The target was the ArnR1-like winged helix-turn-helix domain-containing protein from Ignisphaera aggregans.

Target sequence: MNRKRNKLLIVMDILETLSRESIAPTRLAIHVNMPYDRLINILRELESKGLIKIVDGSHSRSVVLTDKGLKLLEELRRIKNILSEYGLL

Starting nanobody binder, numbered sequentially along the chain: DVQLVESGGGLVQPGGSLRLSCAASGDISTFHRMGWYRQAPGKQRELVATIFRRGSTYYADSVKGRFTISRDNAKNTVYLQMNSLRPEDTAVYYCNADVLRRGSGVENYWGQGTLVTVSS

Predicted complex (target, then binder):
């Protein structure tokens, strides 16, 4: 069993989770099975590209999906489905 | 503080249609996203459809092609058009909104729900 995911699959997991709800980064790290420090670095990268937003409150931090992030997710789903049809996943 | 009020639920036969409405207090053109969730008896609440501030939409696989989310910013209302209804669509439908605010972060609001029953 391959426990290491490539970056594409990690990004898909993140965007899929955010498509359903806004979520704290600590809870997102548990959901995608990733150490917090590694997740935060990925989130900052995704935010720099406009795919998500990290929203700070006084006592909270949340991650939300943007319109651009949703559009990327839909393209990734389409590509994943195509690859699965050819047995490449 | 945002209030969300759903309407349009009811009893419908399989294959029928319903249109749900969610009226919001406040200017929905500034909301990050609005959406519909549903909860059937004994099940977890699940996302049905969402619409983001700039108009992008997302649908659960179970409703794609049958349900359409839309909004009217002038009326501060989001709609869910439900076509080709099935018994498994029976649930309480909730309106939900995310509002991004400086200082508070993400504020999430729920309506009280409207019951949709699909049965013969």
């Amino acid at each position: 069993m391959n426990r290491k995911r490539n970056k594409l699959l990690i990004v898909m997991d993140i965007l899929e989770t955010l498509s359903r709800e806004s979520i704290a980064p600590t809870r997102l790290a548990i959901h995608v099975n990733m150490p917090y420090d590694r997740l935060i670095n990925i989130l900052r990268e995704l935010e720099s590209k406009g795919l998500i937003k990290i929203v700070d409150g006084s006592h909270s931090r949340s991650v939300v999906l943007t319109d651009k992030g949703l559009k990327l997710l839909e393209e990734l789903r389409r590509i994943k489905n195509i690859l699965s049809e050819y047995g490449l996943l | 503080d945002v209030q969300l009020v759903e309407s349009g639920g009811g009893l419908v036969q399989p294959g029928g249609s319903l249109r749900l409405s969610c009226a919001a207090s406040g200017d929905i053109s500034t909301f990050h996203r609005m959406g519909w969730y549903r909860q059937a008896p004994g099940k977890q609440r699940e996302l049905v459809a969402t619409i983001f501030r700039r108009g992008s939409t997302y649908y659960a696989d179970s409703v794609k092609g049958r349900f359409t989310i839309s909004r009217d910013n002038a009326k501060n209302t989001v709609y869910l058009q439900m076509n080709s209804l099935r018994p498994e669509d029976t649930a309480v439908y909730y309106c939900n909104a995310d509002v991004l605010r400086r200082g508070s972060g993400v504020e999430n609001y729920w309506g009280q729900g409207t019951l949709v029953t699909v049965s013969s």

All structures and binding effects reported here were predicted by computation, not measured.

The first mutant replaced D with L at position 98 in CDR3, where the aspartate grazed target S22. This variant was predicted to keep about the same affinity, and the starting design remained the current lead. L98 packed against target V64, but the added hydrophobic contact brought no evident benefit.

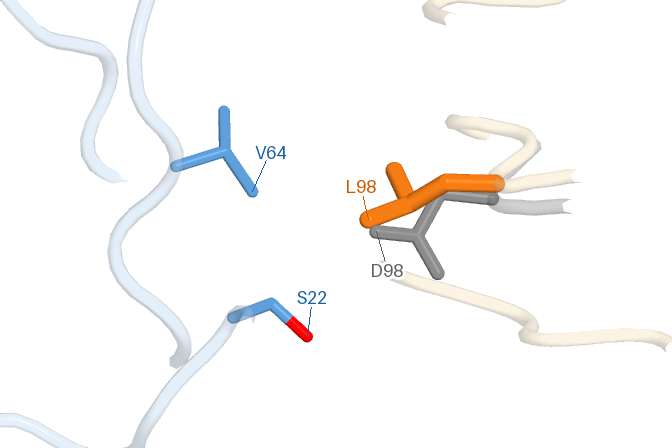
D to L at position 98 near target S22 and V64, with the old side chain gray, the new one orange and target residues blue. Each close-up shows one of several predicted models, with close polar atoms joined by dashes; a bond that most other predictions lack is treated as absent in the text.

The next mutant combined F to I at position 52 in CDR2 with V to P at position 106 in CDR3. F52 had rested on target L65, D67 and L70, and V106 on target V55 and S62. The binder bearing both was predicted to stick far worse than the current lead. No reliable pose emerged, and the two effects could not be separated.

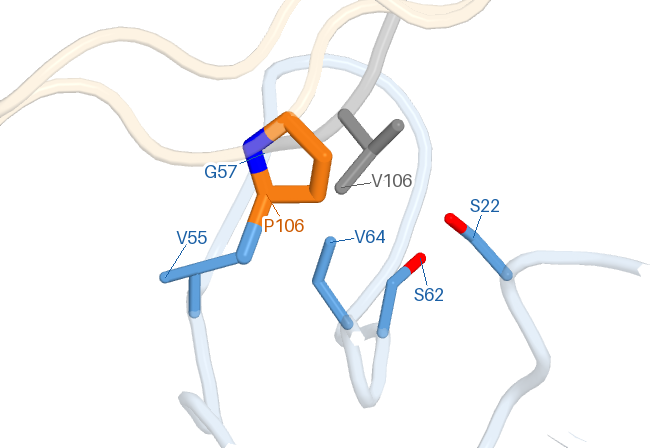
V to P at position 106, with target S22, V55, G57, S62 and V64.

Y to N at position 58 in CDR2 was paired with L to V at position 100 in CDR3. Y58 had packed against target S19, L70 and R77 and hydrogen-bonded to R77, while L100 lay against target V55 and V64. The modelled interface bound better, and this mutant became the current lead. N58 kept the L70 contact and the R77 bond and added a hydrogen bond to the target S19 backbone, while V100 retained V55. Binder R33 also gained packing on target E21 and hydrogen bonds to S22 and the L18 backbone. The smaller side chains may have let the binder settle closer, though neither could be credited alone.

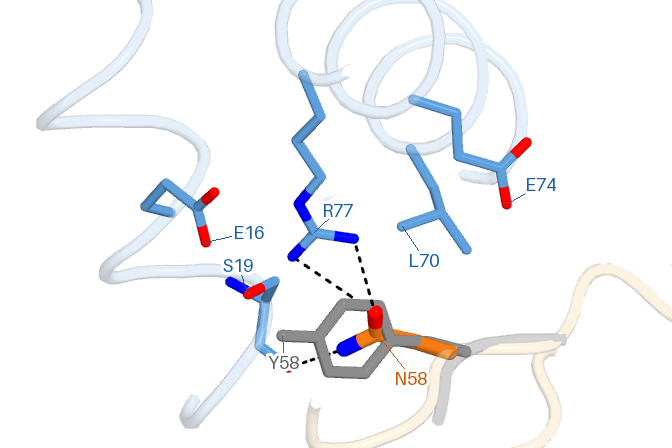
Y to N at position 58, with target E16, S19, L70, E74 and R77.

R to D at position 53 in CDR2 came with V to I at position 99 in CDR3. R53 had only brushed target D67, and V99 had no consistent contact. Predicted binding went up, and both replacements entered the current lead. The contacts did not explain the gain: D53 sat near the like charge of target D67, I99 found no steady partner, and binder R33 lost its bond to target S22.

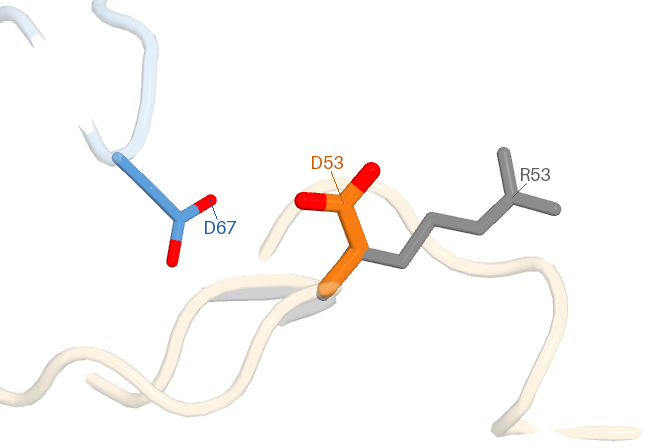
R to D at position 53, with target D67.

Another mutant carried F to V at position 52 and D to P at position 53. F52 now rested on target L65 and L70, with D53 near target D67. This variant lost much of its computed affinity. V52 only grazed D67, P53 made no lasting contact, and binder S56 lost its packing and backbone hydrogen bond to D67, although binder R33 regained its bond to target S22. A shorter side chain, a proline-constrained backbone or both may have displaced CDR2.

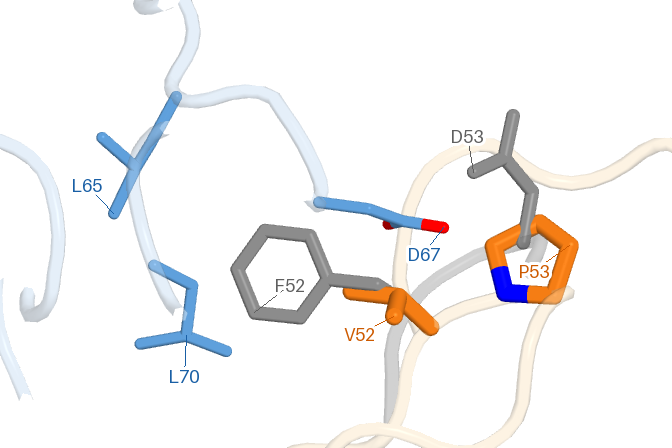
F to V at position 52 and D to P at position 53, with target L65, D67 and L70.

R to F at position 33 in CDR1 changed a residue that lay against target E21. The resulting binder was predicted to stick far worse than the current lead. It could not be placed with confidence, suggesting that a neutral ring was a poor substitute for a flexible, positive hydrogen-bond donor beside this acidic residue.

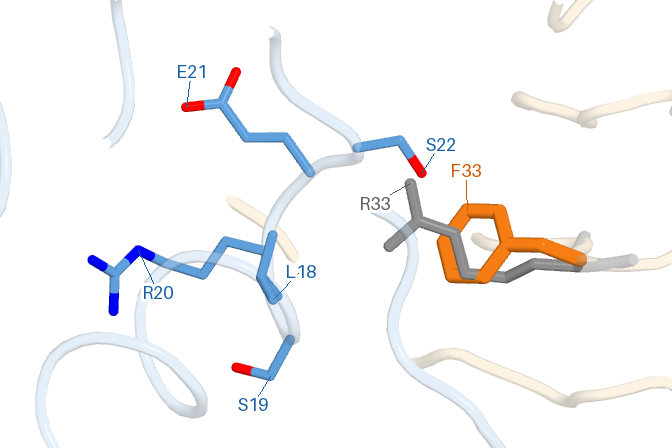
R to F at position 33, overlaid on the earlier design's pose, with target L18, S19, R20, E21 and S22.

F to Y at position 52 was tested with V to H at position 106. The phenylalanine had contacted target L65 and L70, and the valine target V55 and S62. The modelled interface bound far worse, and its pose was uncertain. Both replacements brought polar groups to largely hydrophobic contacts, so either could have been responsible.

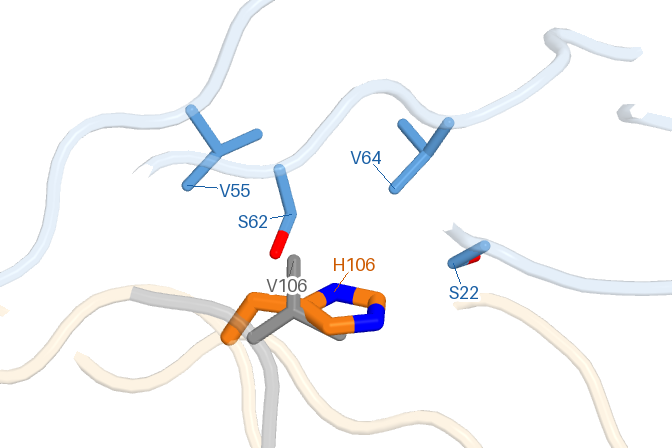
V to H at position 106, overlaid on the earlier design's pose, with target S22, V55, S62 and V64.

V to Q at position 100 altered a residue that by then only skimmed target V55. Predicted binding went down sharply. Q100 touched V55 just as lightly, so the contacts left the loss unexplained.

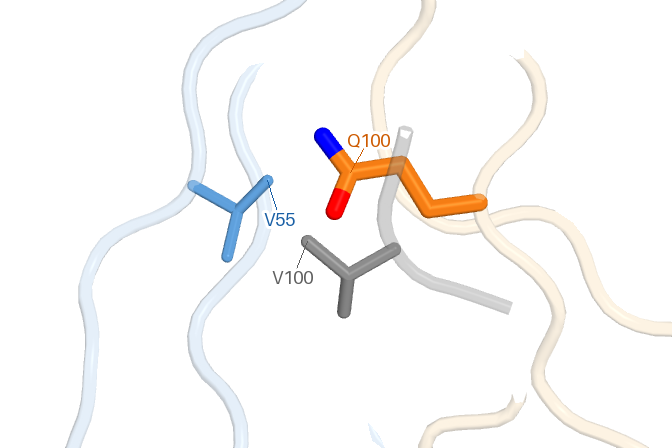
V to Q at position 100, with target V55.

Within CDR2, F to K at position 52 was combined with R to Y at position 54. F52 had covered target L65 and L70, and R54 had leaned on target D67. The variant showed a large loss of predicted affinity and had no dependable pose. Placing a charge against the leucines and removing one beside D67 were both plausible causes.

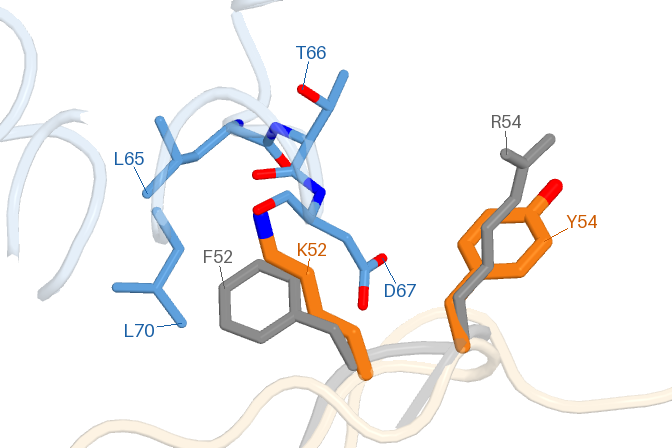
F to K at position 52 and R to Y at position 54, overlaid on the earlier design's pose, with target L65, T66, D67 and L70.

H to L at position 32 in CDR1 accompanied N to I at position 58. H32 had packed against target V64 and hydrogen-bonded to the L65 backbone; N58 had touched target L70 and bonded to R77 and the S19 backbone. This binder was expected to stick far worse than the current lead. Its pose was unresolved, possibly because neither new side chain could form hydrogen bonds.

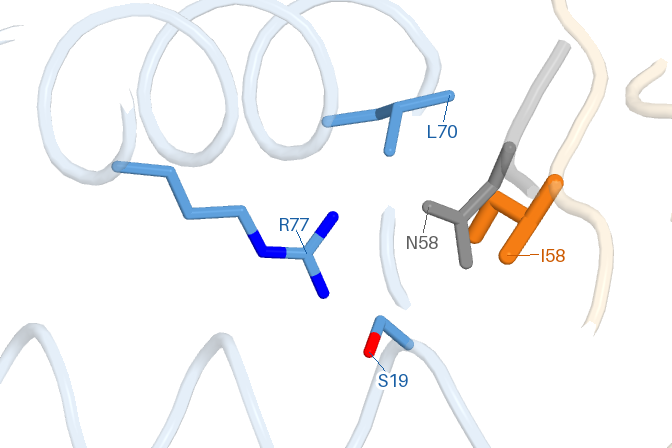
N to I at position 58, with target S19, L70 and R77.

F to L at position 52 changed the residue lying on target L65 and L70. The modelled interface bound better, and the mutant became the current lead. L52 packed against target D67 and L70, and binder framework L47 gained contact with target R20. Leucine probably preserved hydrophobic reach toward L70 while fitting more easily than the ring.

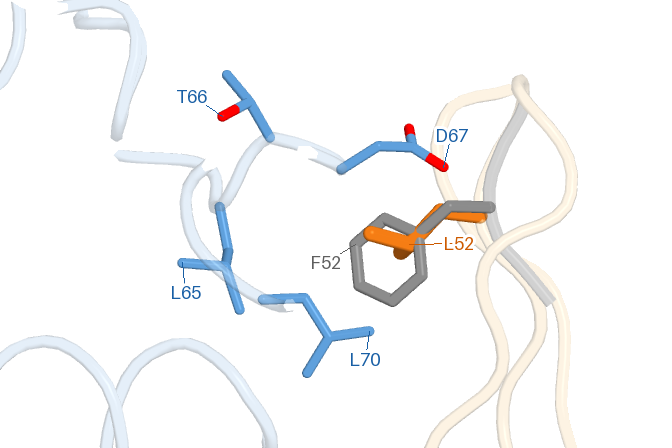
F to L at position 52, with target L65, T66, D67 and L70.

R to A at position 33 was then paired with L to F at position 52. R33 had contacted target E21 and hydrogen-bonded to the L18 backbone, while L52 met target D67 and L70. Computed binding fell steeply, and no reliable pose was found. Because the previous lead had held its pose with F52, losing the arginine was probably the larger factor.

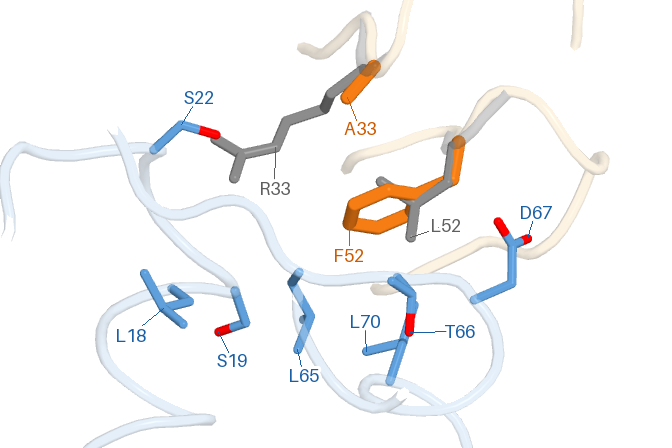
R to A at position 33 and L to F at position 52, overlaid on the earlier design's pose, with target L18, S19, S22, L65, T66, D67 and L70.

H to V at position 32 was combined with L to T at position 52. H32 had engaged target V64 and the L65 backbone, and L52 target D67 and L70. The variant was predicted to lose much of its affinity, and its placement was uncertain. Loss of the histidine's hydrogen bond, the leucine's packing or both may have contributed.

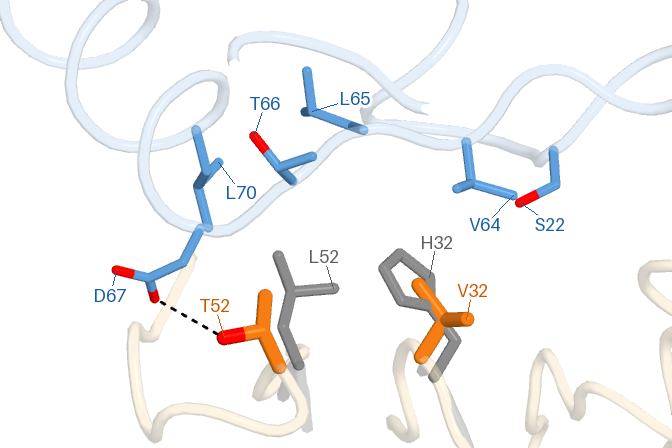
H to V at position 32 and L to T at position 52, with target S22, V64, L65, T66, D67 and L70.

In CDR3, V to F at position 100 came with S to D at position 104. V100 had lightly touched target V55, and S104 target G57 and S60. This binder was predicted to stick worse than the current lead. F100 packed against target V55 and V64, while D104 skimmed target G57, S58 and S60. Extra packing thus did not ensure a gain, and the contacts did not reveal which replacement was costly.

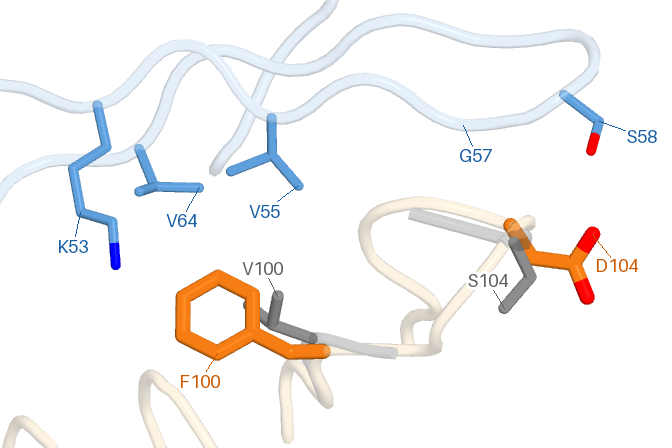
V to F at position 100 and S to D at position 104, with target K53, V55, G57, S58 and V64.

R to G at position 33 was tested with V to L at position 106. R33 had engaged target E21 and the L18 backbone, and V106 target V55 and S62. Predicted binding dropped greatly, leaving no trustworthy pose. This matched the other mutants lacking R33, although the larger residue at position 106 may also have mattered.

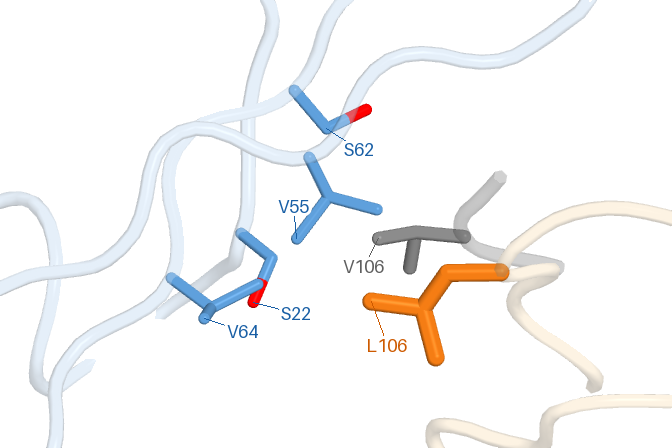
V to L at position 106, overlaid on the earlier design's pose, with target S22, V55, S62 and V64.

L to T at position 52 was also made alone, at the contact with target D67 and L70. The modelled interface bound far worse. T52 packed against and hydrogen-bonded to D67 but no longer reached L70. Binder L47 lost target R20, and binder S56 lost its packing and backbone bond to D67. The new polar contact apparently could not offset these losses.

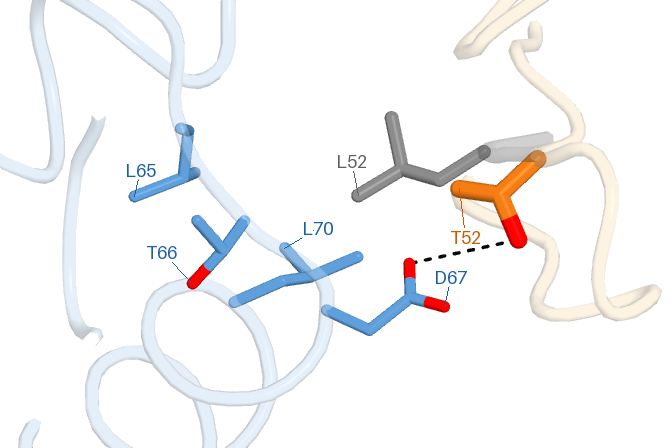
L to T at position 52, with target L65, T66, D67 and L70.

The best design carried F to L at position 52, R to D at position 53, Y to N at position 58, V to I at position 99 and L to V at position 100. It was predicted to bind far better than the starting nanobody, with a confidently modelled interface.

Final sequence: DVQLVESGGGLVQPGGSLRLSCAASGDISTFHRMGWYRQAPGKQRELVATILDRGSTNYADSVKGRFTISRDNAKNTVYLQMNSLRPEDTAVYYCNADIVRRGSGVENYWGQGTLVTVSS

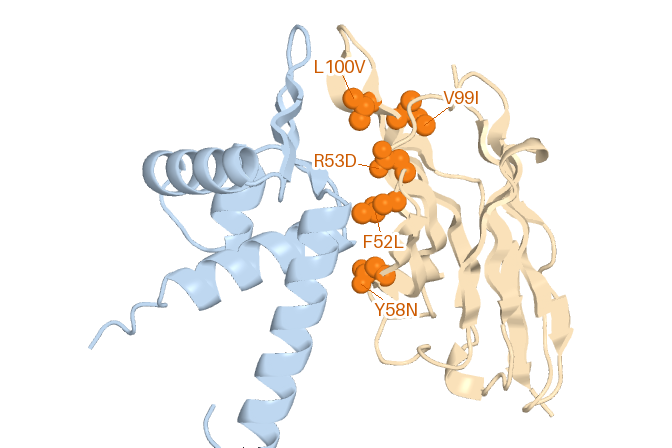
The final complex, with the target pale blue, the binder pale orange and side chains that differ from the start as orange spheres.

Overall, the predictions favored a hydrophobic side chain at binder position 52 that reached target L70, with leucine preferred to phenylalanine, and an arginine at position 33 against target E21 and the L18 backbone. They also favored a small polar N58 near target L70 and R77, introduced together with a compact, nonpolar V100. D53 and I99 helped as a pair, for unclear reasons. The favored interface retained hydrogen bonds from binder H32, Y37, S56 and G103 to target L65, R20, D67 and S58, respectively, and packing of binder V106 on target V55 and S62. The predictions argued against replacing R33, or placing threonine at position 52 or glutamine at position 100. Other polar or beta-branched residues at position 52, and replacements of H32 or V106, also fared poorly, but were tested only in combinations.